User: The target is centromere protein S: MAEGQEEHFSRTQRLKAAVHYVVGSLCQEVADDKEIDFSKQAIAAISEITFRQCESFAKDLEIFARHAKRTTINMDDVKLLARRSRSLYAHISKCSDEIAANSLEQKEKKKKKSVSGGNVSRNSDMDTVVPESKD

The starting binder is a 92-residue miniprotein: ESLFERFRRGFGDEEEMKEGLREIFRSYGYEPSEEELEEAAREAAYLSAALRAALPFLERDADDDDDDDAVERLLELLGFLVAFFAVYLANN

In silico complex, binder last:
């Protein structure tokens, strides 16, 4: 398959470019904060590896949900993905625990009054695939 | 002066984002149309916003108070980005 020039509407190339931009932005922020530099070639390599990992993990998430006979990816699937990286698993679990603890306590108190109002933490649009959402 | 504040400031400049994306597409050997740049910019803005929402959780890792390894910090951020975007791809 040719590069994106033959299919200028290629969704894959658009998504790769978006990931590339965000990775470059992250690298720049870290570089400024830690007083180091990332070459353009390093950023491109990191971006390519990052995008390939995203594709691989997306397939894994679909398999995890399908194995559990679900059509919805949930937090357990994300934790399962992160089991190979101790630092990532720790951060995701910490976020999940904090959100669950706060949401559960506030949810029980708020449900006696109203269910709306929780930012990112309570709505059904959060039960599928938000990086900080609960399911 | 957290990473969150710096990252947010960079997110707010649409023209800078489109220019960066144009450079990236050209490095792929492709000259993007204005419409393609706008679509890619929306995707990048979405990812950036999601990552910004996650930053407070990543900045609270006090176990490595002297984390002077920028590569490890970057890898943690990339790991979170990968997890989020993988979920986005799977639901797209």
């Amino acid at each position: 398959m040719a590069e994106g020039q033959e299919e200028h509407f290629s969704r894959t190339q658009r998504l790769k470019a978006a990931v590339h931009y965000v990775v470059g932005s992250l690298c720049q922020e870290v570089a400024d904060d830690k007083e180091i530099d990332f070459s353009k070639q390093a950023i491109a390599a990191i971006s390519e590896i990052t995008f390939r990992q995203c594709e691989s993990f997306a397939k894994d998430l679909e398999i995890f949900a399908r194995h559990a006979k679900r059509t919805t990816i949930n937090m357990d699937d994300v934790k399962l993905l992160a089991r190979r990286s101790r630092s990532l698993y720790a951060h995701i679990s910490k976020c999940s625990d904090e959100i669950a603890a706060n949401s559960l306590e506030q949810k029980e108190k708020k449900k006696k009054k109203s269910v709306s109002g929780g930012n990112v933490s309570r709505n059904s649009d959060m039960d599928t695939v938000v990086p900080e959402s609960k399911d | 002066e957290s990473l969150f504040e710096r990252f947010r400031r960079g997110f707010g400049d649409e023209e800078e984002m489109k220019e960066g994306l144009r450079e990236i597409f050209r490095s792929y050997g492709y000259e993007p149309s204005e419409e393609e740049l706008e679509e890619a910019a929306r995707e990048a803005a979405y990812l950036s916003a999601a990552l910004r929402a996650a930053l407070p959780f990543l900045e609270r890792d006090a176990d490595d108070d002297d984390d002077d390894d920028a590569v490890e910090r970057l890898l943690e951020l990339l790991g979170f980005l990968v997890a989020f975007f993988a979920v986005y791809l799977a639901n797209n």

How does it sit?

Reply: The binder's second helix covers target Ala17 and Tyr21, its third crosses target Arg14 to Val22, and its fourth lays hydrophobic side chains from target Leu26 to Phe57. All structures here are computed, and each mutation's effect is deduced from how a model rates the interface, without measurement.

User: What do E39Q and L47M do to the binder?

Reply: They are predicted to be tolerated. Gln39 loses the salt bridge to target Arg14 but still leans against it. Met47, hydrophobic like leucine, covers the same target Ala18, Val19 and Val22. The starting design remains the best so far.

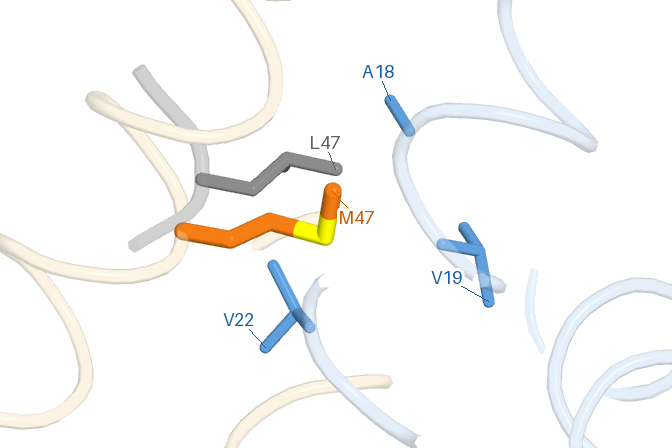
L47M beside target Ala18, Val19 and Val22, with the old side chain gray, the new one orange and target residues blue. The close-ups each come from a single predicted structure, whose polar contacts are dashed; the text goes by what most predictions agree on, which may be fewer bonds.

User: And E16R with V82T?

Reply: Predicted affinity holds steady, so neither is kept. Position 16 only grazes target Tyr21 with either charge. Threonine, shaped much like valine, keeps its contacts with target Gln53, Cys54 and Phe57.

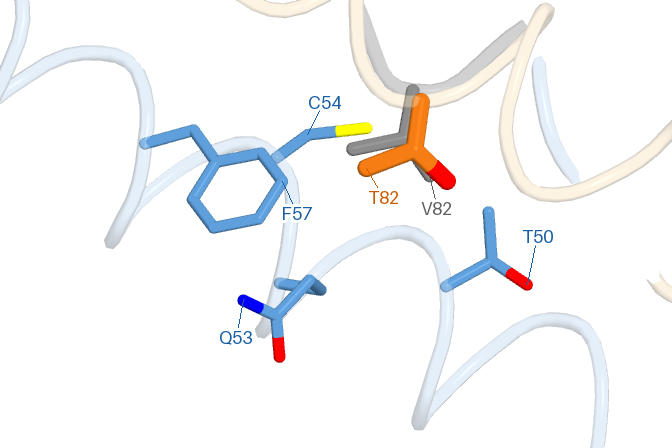
V82T with target Thr50, Gln53, Cys54 and Phe57.

User: What about E36Q and E43M?

Reply: This variant underperforms in silico and is dropped. Gln36 newly touches target Arg14, while Met43 rests on target Leu15 and Ala18 but cannot form glutamate's salt bridge with Arg14. Removing two negative charges near that arginine may be the cost.

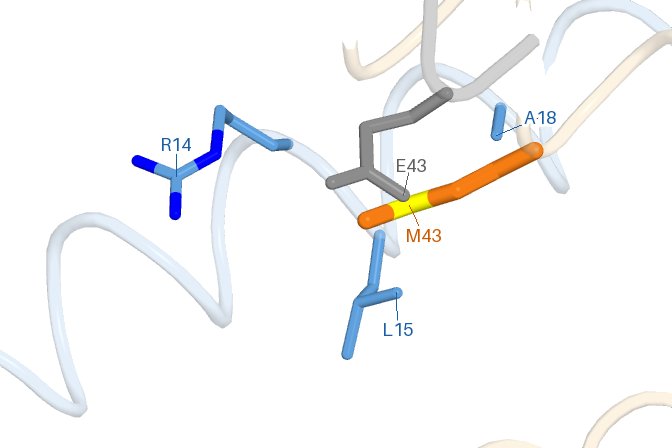
E43M with target Arg14, Leu15 and Ala18.

User: How do E76K and L78H fare?

Reply: Predicted affinity decreases, so both are discarded. Lys76 loses glutamate's faint contact with target Ser87 and His91. His78 hydrogen-bonds to target Thr50 but gives up leucine's packing against target Val23 and Ile46, probably a poor trade in a hydrophobic patch.

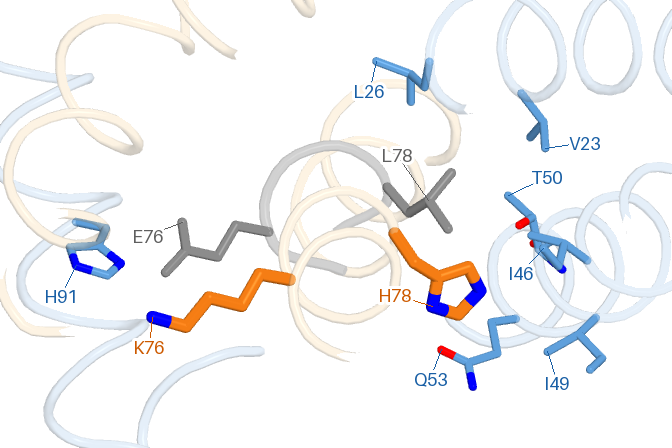
L78H and E76K with target residues including Val23, Ile46, Thr50 and His91.

User: What happens with E1L and L58M?

Reply: The variant is level with the starting design by the score and is not adopted. Position 1 has no stable target contact either way, and Met58 lies against target His91 as leucine does.

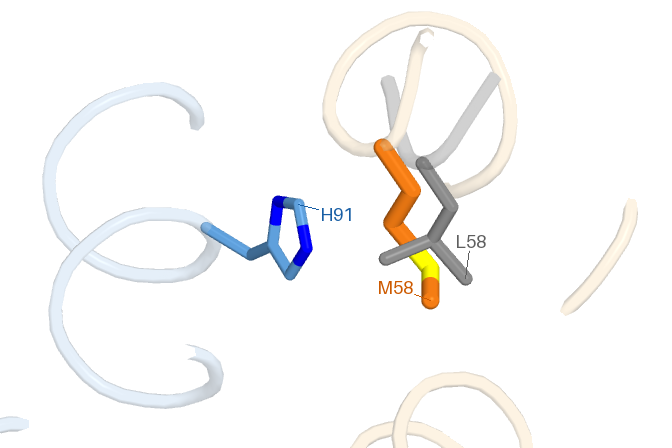
L58M beside target His91.

User: Suppose E76K is paired with L74E?

Reply: That variant is less likely to bind, by the model. Leu74 nestles against target Leu26, Cys27 and Phe38, whereas glutamate only brushes target Val30. A charge probably suits this oily surface badly, though Lys76, again without a partner, may share the blame.

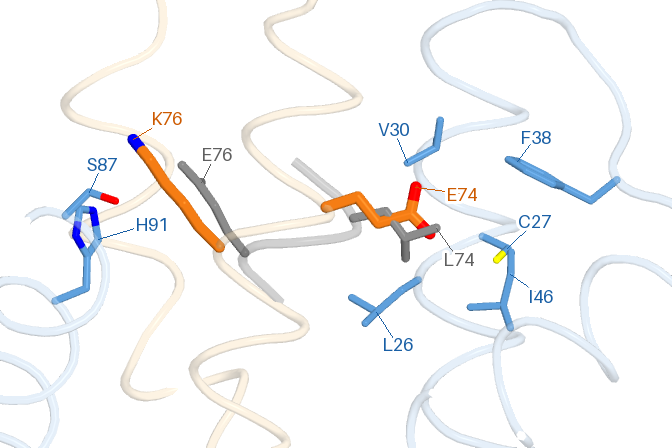
L74E and E76K with target residues including Leu26, Cys27, Phe38 and His91.

User: And E43D with L47K?

Reply: These are predicted to be severely damaging, and the starting design stays. The model cannot place the binder reliably, so the new contacts are unknown. Lysine would bring a charge to target Ala18, Val19 and Val22, a plausible cause, while the shorter aspartate might fall short of target Arg14.

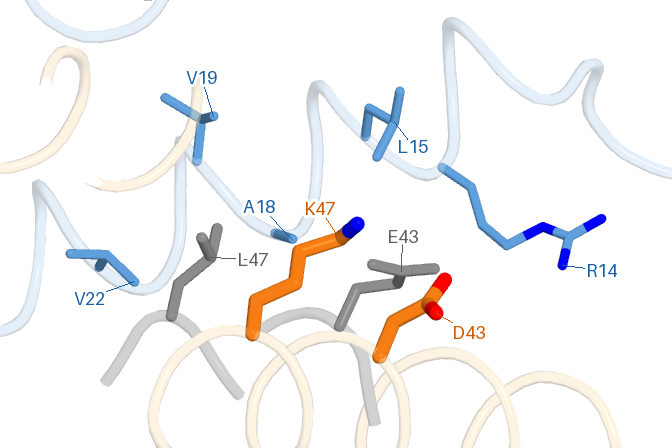
E43D and L47K with target Arg14, Leu15, Ala18, Val19 and Val22.

User: What about L3K and N92Q, near the binder's ends?

Reply: Predicted affinity is essentially unchanged, and neither is retained. Lys3 loses a glancing contact with target Glu29. The longer Gln92 hydrogen-bonds to target Arg11, with no net gain for the pair.

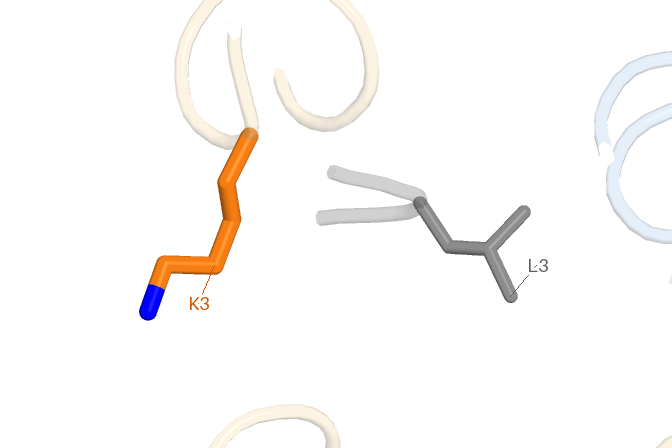
L3K, with the old binder laid onto the new pose and no target residue close enough to draw.

User: How about E39A with D61P?

Reply: The pair is predicted to be tolerated but is not carried forward. Ala39 touches target Arg14 without a salt bridge, and Pro61 loses aspartate's hydrogen bond to target His91. Both polar links appear dispensable.

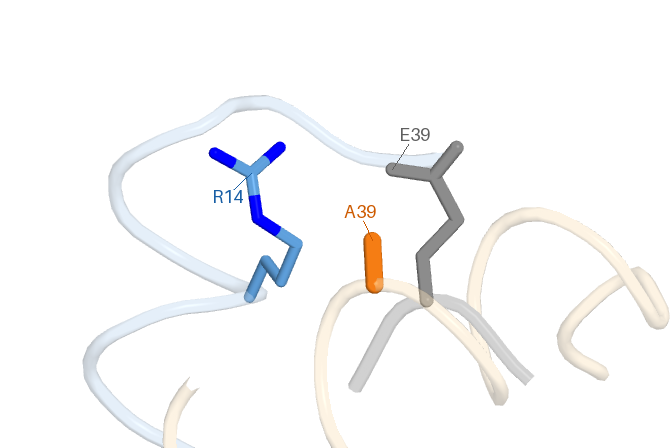
E39A beside target Arg14.

User: What does E43D do alongside F85A?

Reply: This variant outperforms the starting design in silico and becomes the best design so far. Asp43 loses the salt bridge and only skims target Arg14. Ala85 keeps target Cys54 but leaves target Leu15, Val19 and Phe51, while binder Tyr88 and Leu89 now meet Leu15. Removing the bulky ring may let the helix settle better, though neither mutation is isolated. Aspartate's presence here also points to Lys47 as the earlier problem.

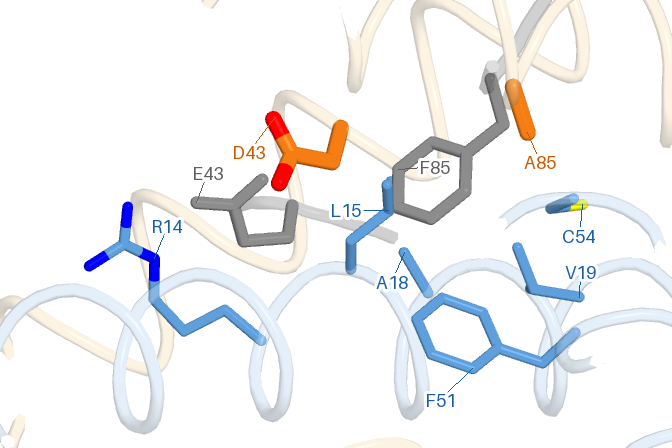
F85A and E43D with target residues including Arg14, Leu15, Phe51 and Cys54.

User: On that new base, what do E36A and F80W do?

Reply: The result is inferior by the score, so both are dropped. Position 36 hardly touches target Arg14 before or after, though another nearby negative charge goes. Trp80 trades phenylalanine's contacts with target Leu88 and His91 for target Cys95, suggesting that the larger ring fits poorly.

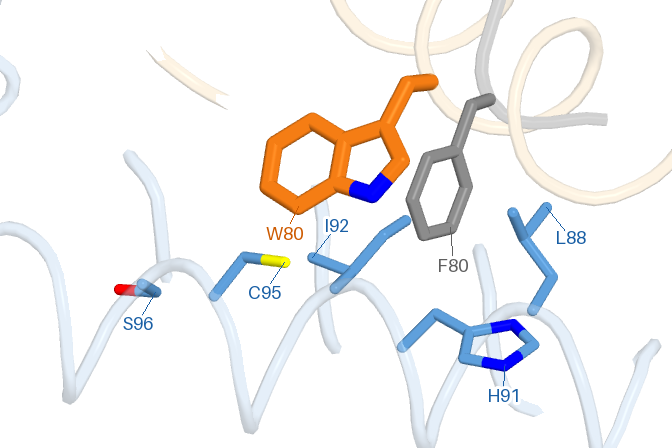
F80W with target Leu88, His91, Ile92, Cys95 and Ser96.

User: And F4L with F57Y?

Reply: The variant is about as likely to bind, by the model, and is not kept. Leu4 loses a faint contact with target Glu29. Tyr57 preserves the aromatic ring against target Lys94 and Glu98 and also reaches target Cys95.

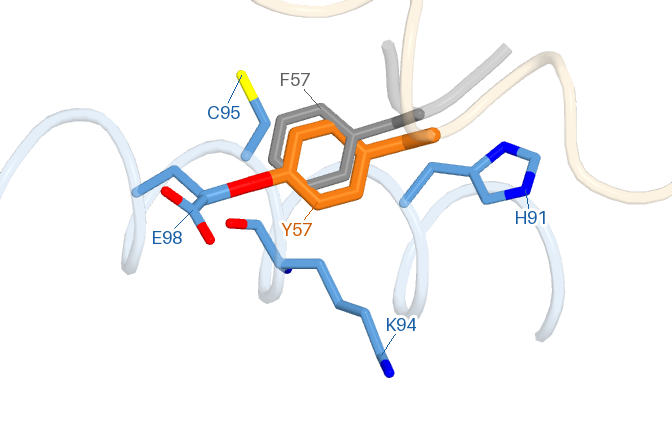
F57Y with target His91, Lys94, Cys95 and Glu98.

User: What comes of L21W and R73H?

Reply: Predicted affinity decreases sharply, and both are rejected. No trustworthy binding arrangement emerges. Binder Leu21 sits against target Ala17 and Tyr21, where tryptophan may be too large. Binder Arg73 only grazes target Asp33, making it the less obvious suspect.

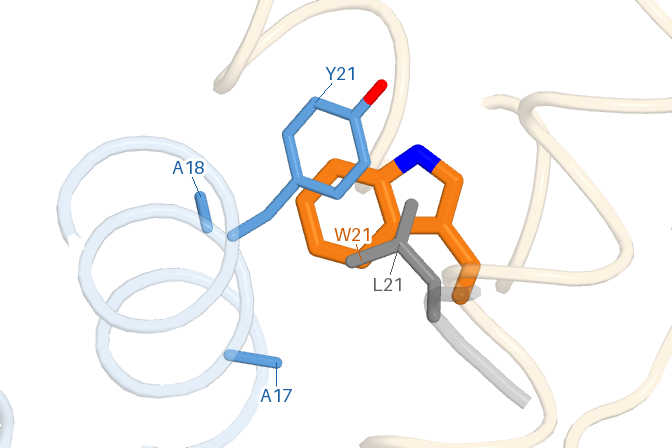
L21W with target Ala17, Ala18 and Tyr21.

User: How about V82A and L89M?

Reply: Together they are predicted to be advantageous, giving a new best design so far. Ala82 lets go of target Thr50 but keeps target Gln53, Cys54 and Phe57. Flexible Met89 retains target Leu15 and Glu55 and swaps target Ala58 for Phe51, perhaps using room left by F85A. Farther away, binder Phe4 gains target Leu26 and Val30.

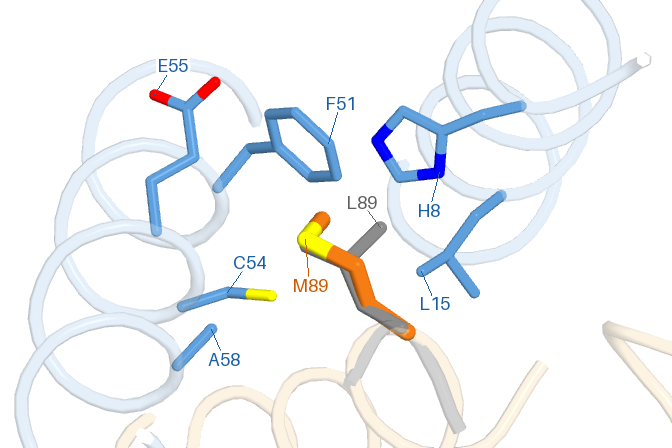
L89M with target residues including Leu15, Phe51, Glu55 and Ala58.

User: What if E5A and V71L are added?

Reply: Predicted affinity increases, and both join the best design so far. Ala5 makes a backbone hydrogen bond with target Glu29, and removing glutamate may ease repulsion there. Val71 scarcely reaches target Val30, whereas the longer leucine rests against target Lys34. Either mutation could account for the gain.

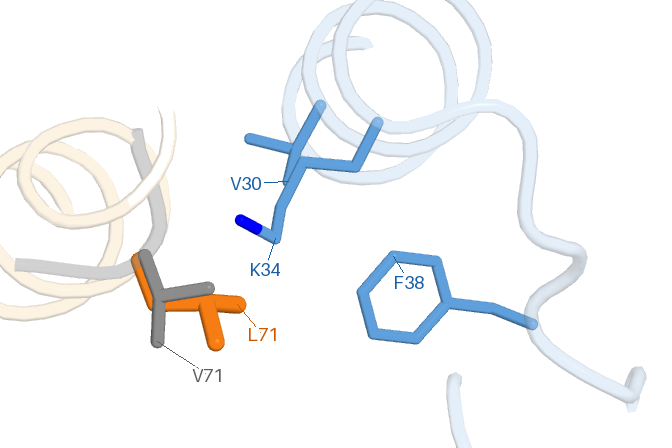
V71L with target Val30, Lys34 and Phe38.

User: And D43S with L74F?

Reply: This variant underperforms badly in silico and is discarded. Ser43 loses the charge and the light contact with target Arg14. Phe74 adds target Cys27 and Ile46 to leucine's Leu26 and Val30, but binder Leu71 loses target Lys34 and binder Leu78 loses target Val23. The ring may crowd its neighbours, although the lost charge could also matter.

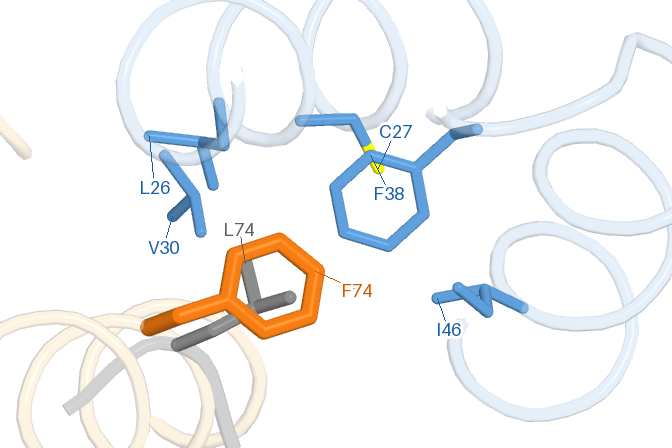
L74F with target Leu26, Cys27, Val30, Phe38 and Ile46.

User: Which design is best overall?

Reply: The one carrying E5A, E43D, V71L, V82A, F85A and L89M. It is far superior to the start by the score, with a confidently predicted interface.

Its sequence is: ESLFARFRRGFGDEEEMKEGLREIFRSYGYEPSEEELEEAARDAAYLSAALRAALPFLERDADDDDDDDALERLLELLGFLAAFAAVYMANN

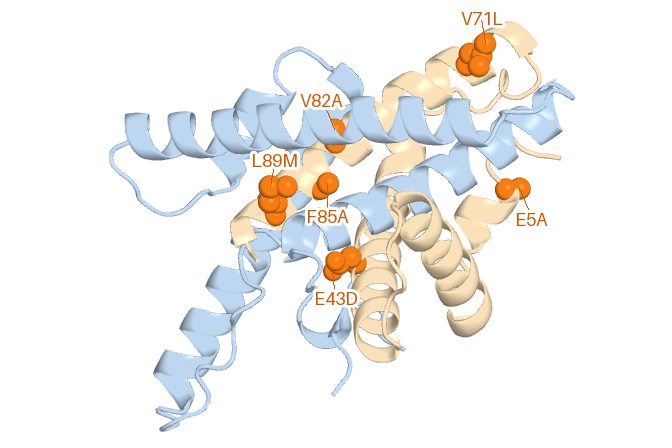
The final complex, with the target pale blue, the binder pale orange and the changed side chains as orange spheres.

User: So what does this target want from a binder?

Reply: The predictions favor hydrophobic side chains of well-matched size, though paired mutations leave individual credit uncertain. Leucine suits binder position 21 against target Ala17 and Tyr21, 74 against target Leu26 and Val30, and 78 against target Val23 and Ile46. Position 47 takes leucine or methionine, and 80 favors phenylalanine by target Leu88.

They also favor alanines at binder positions 82 and 85 facing target Cys54, methionine at 89 reaching target Leu15 and Phe51, leucine at 71 by target Lys34, and alanine at 5 by target Glu29. Acidic residues at 36 and 43 near target Arg14, and at 76 near target Ser87, seem worth keeping, although individual salt bridges appear expendable. They disfavor charged or polar side chains at 47, 74 and 78, and bulkier rings at 21, 74 and 80.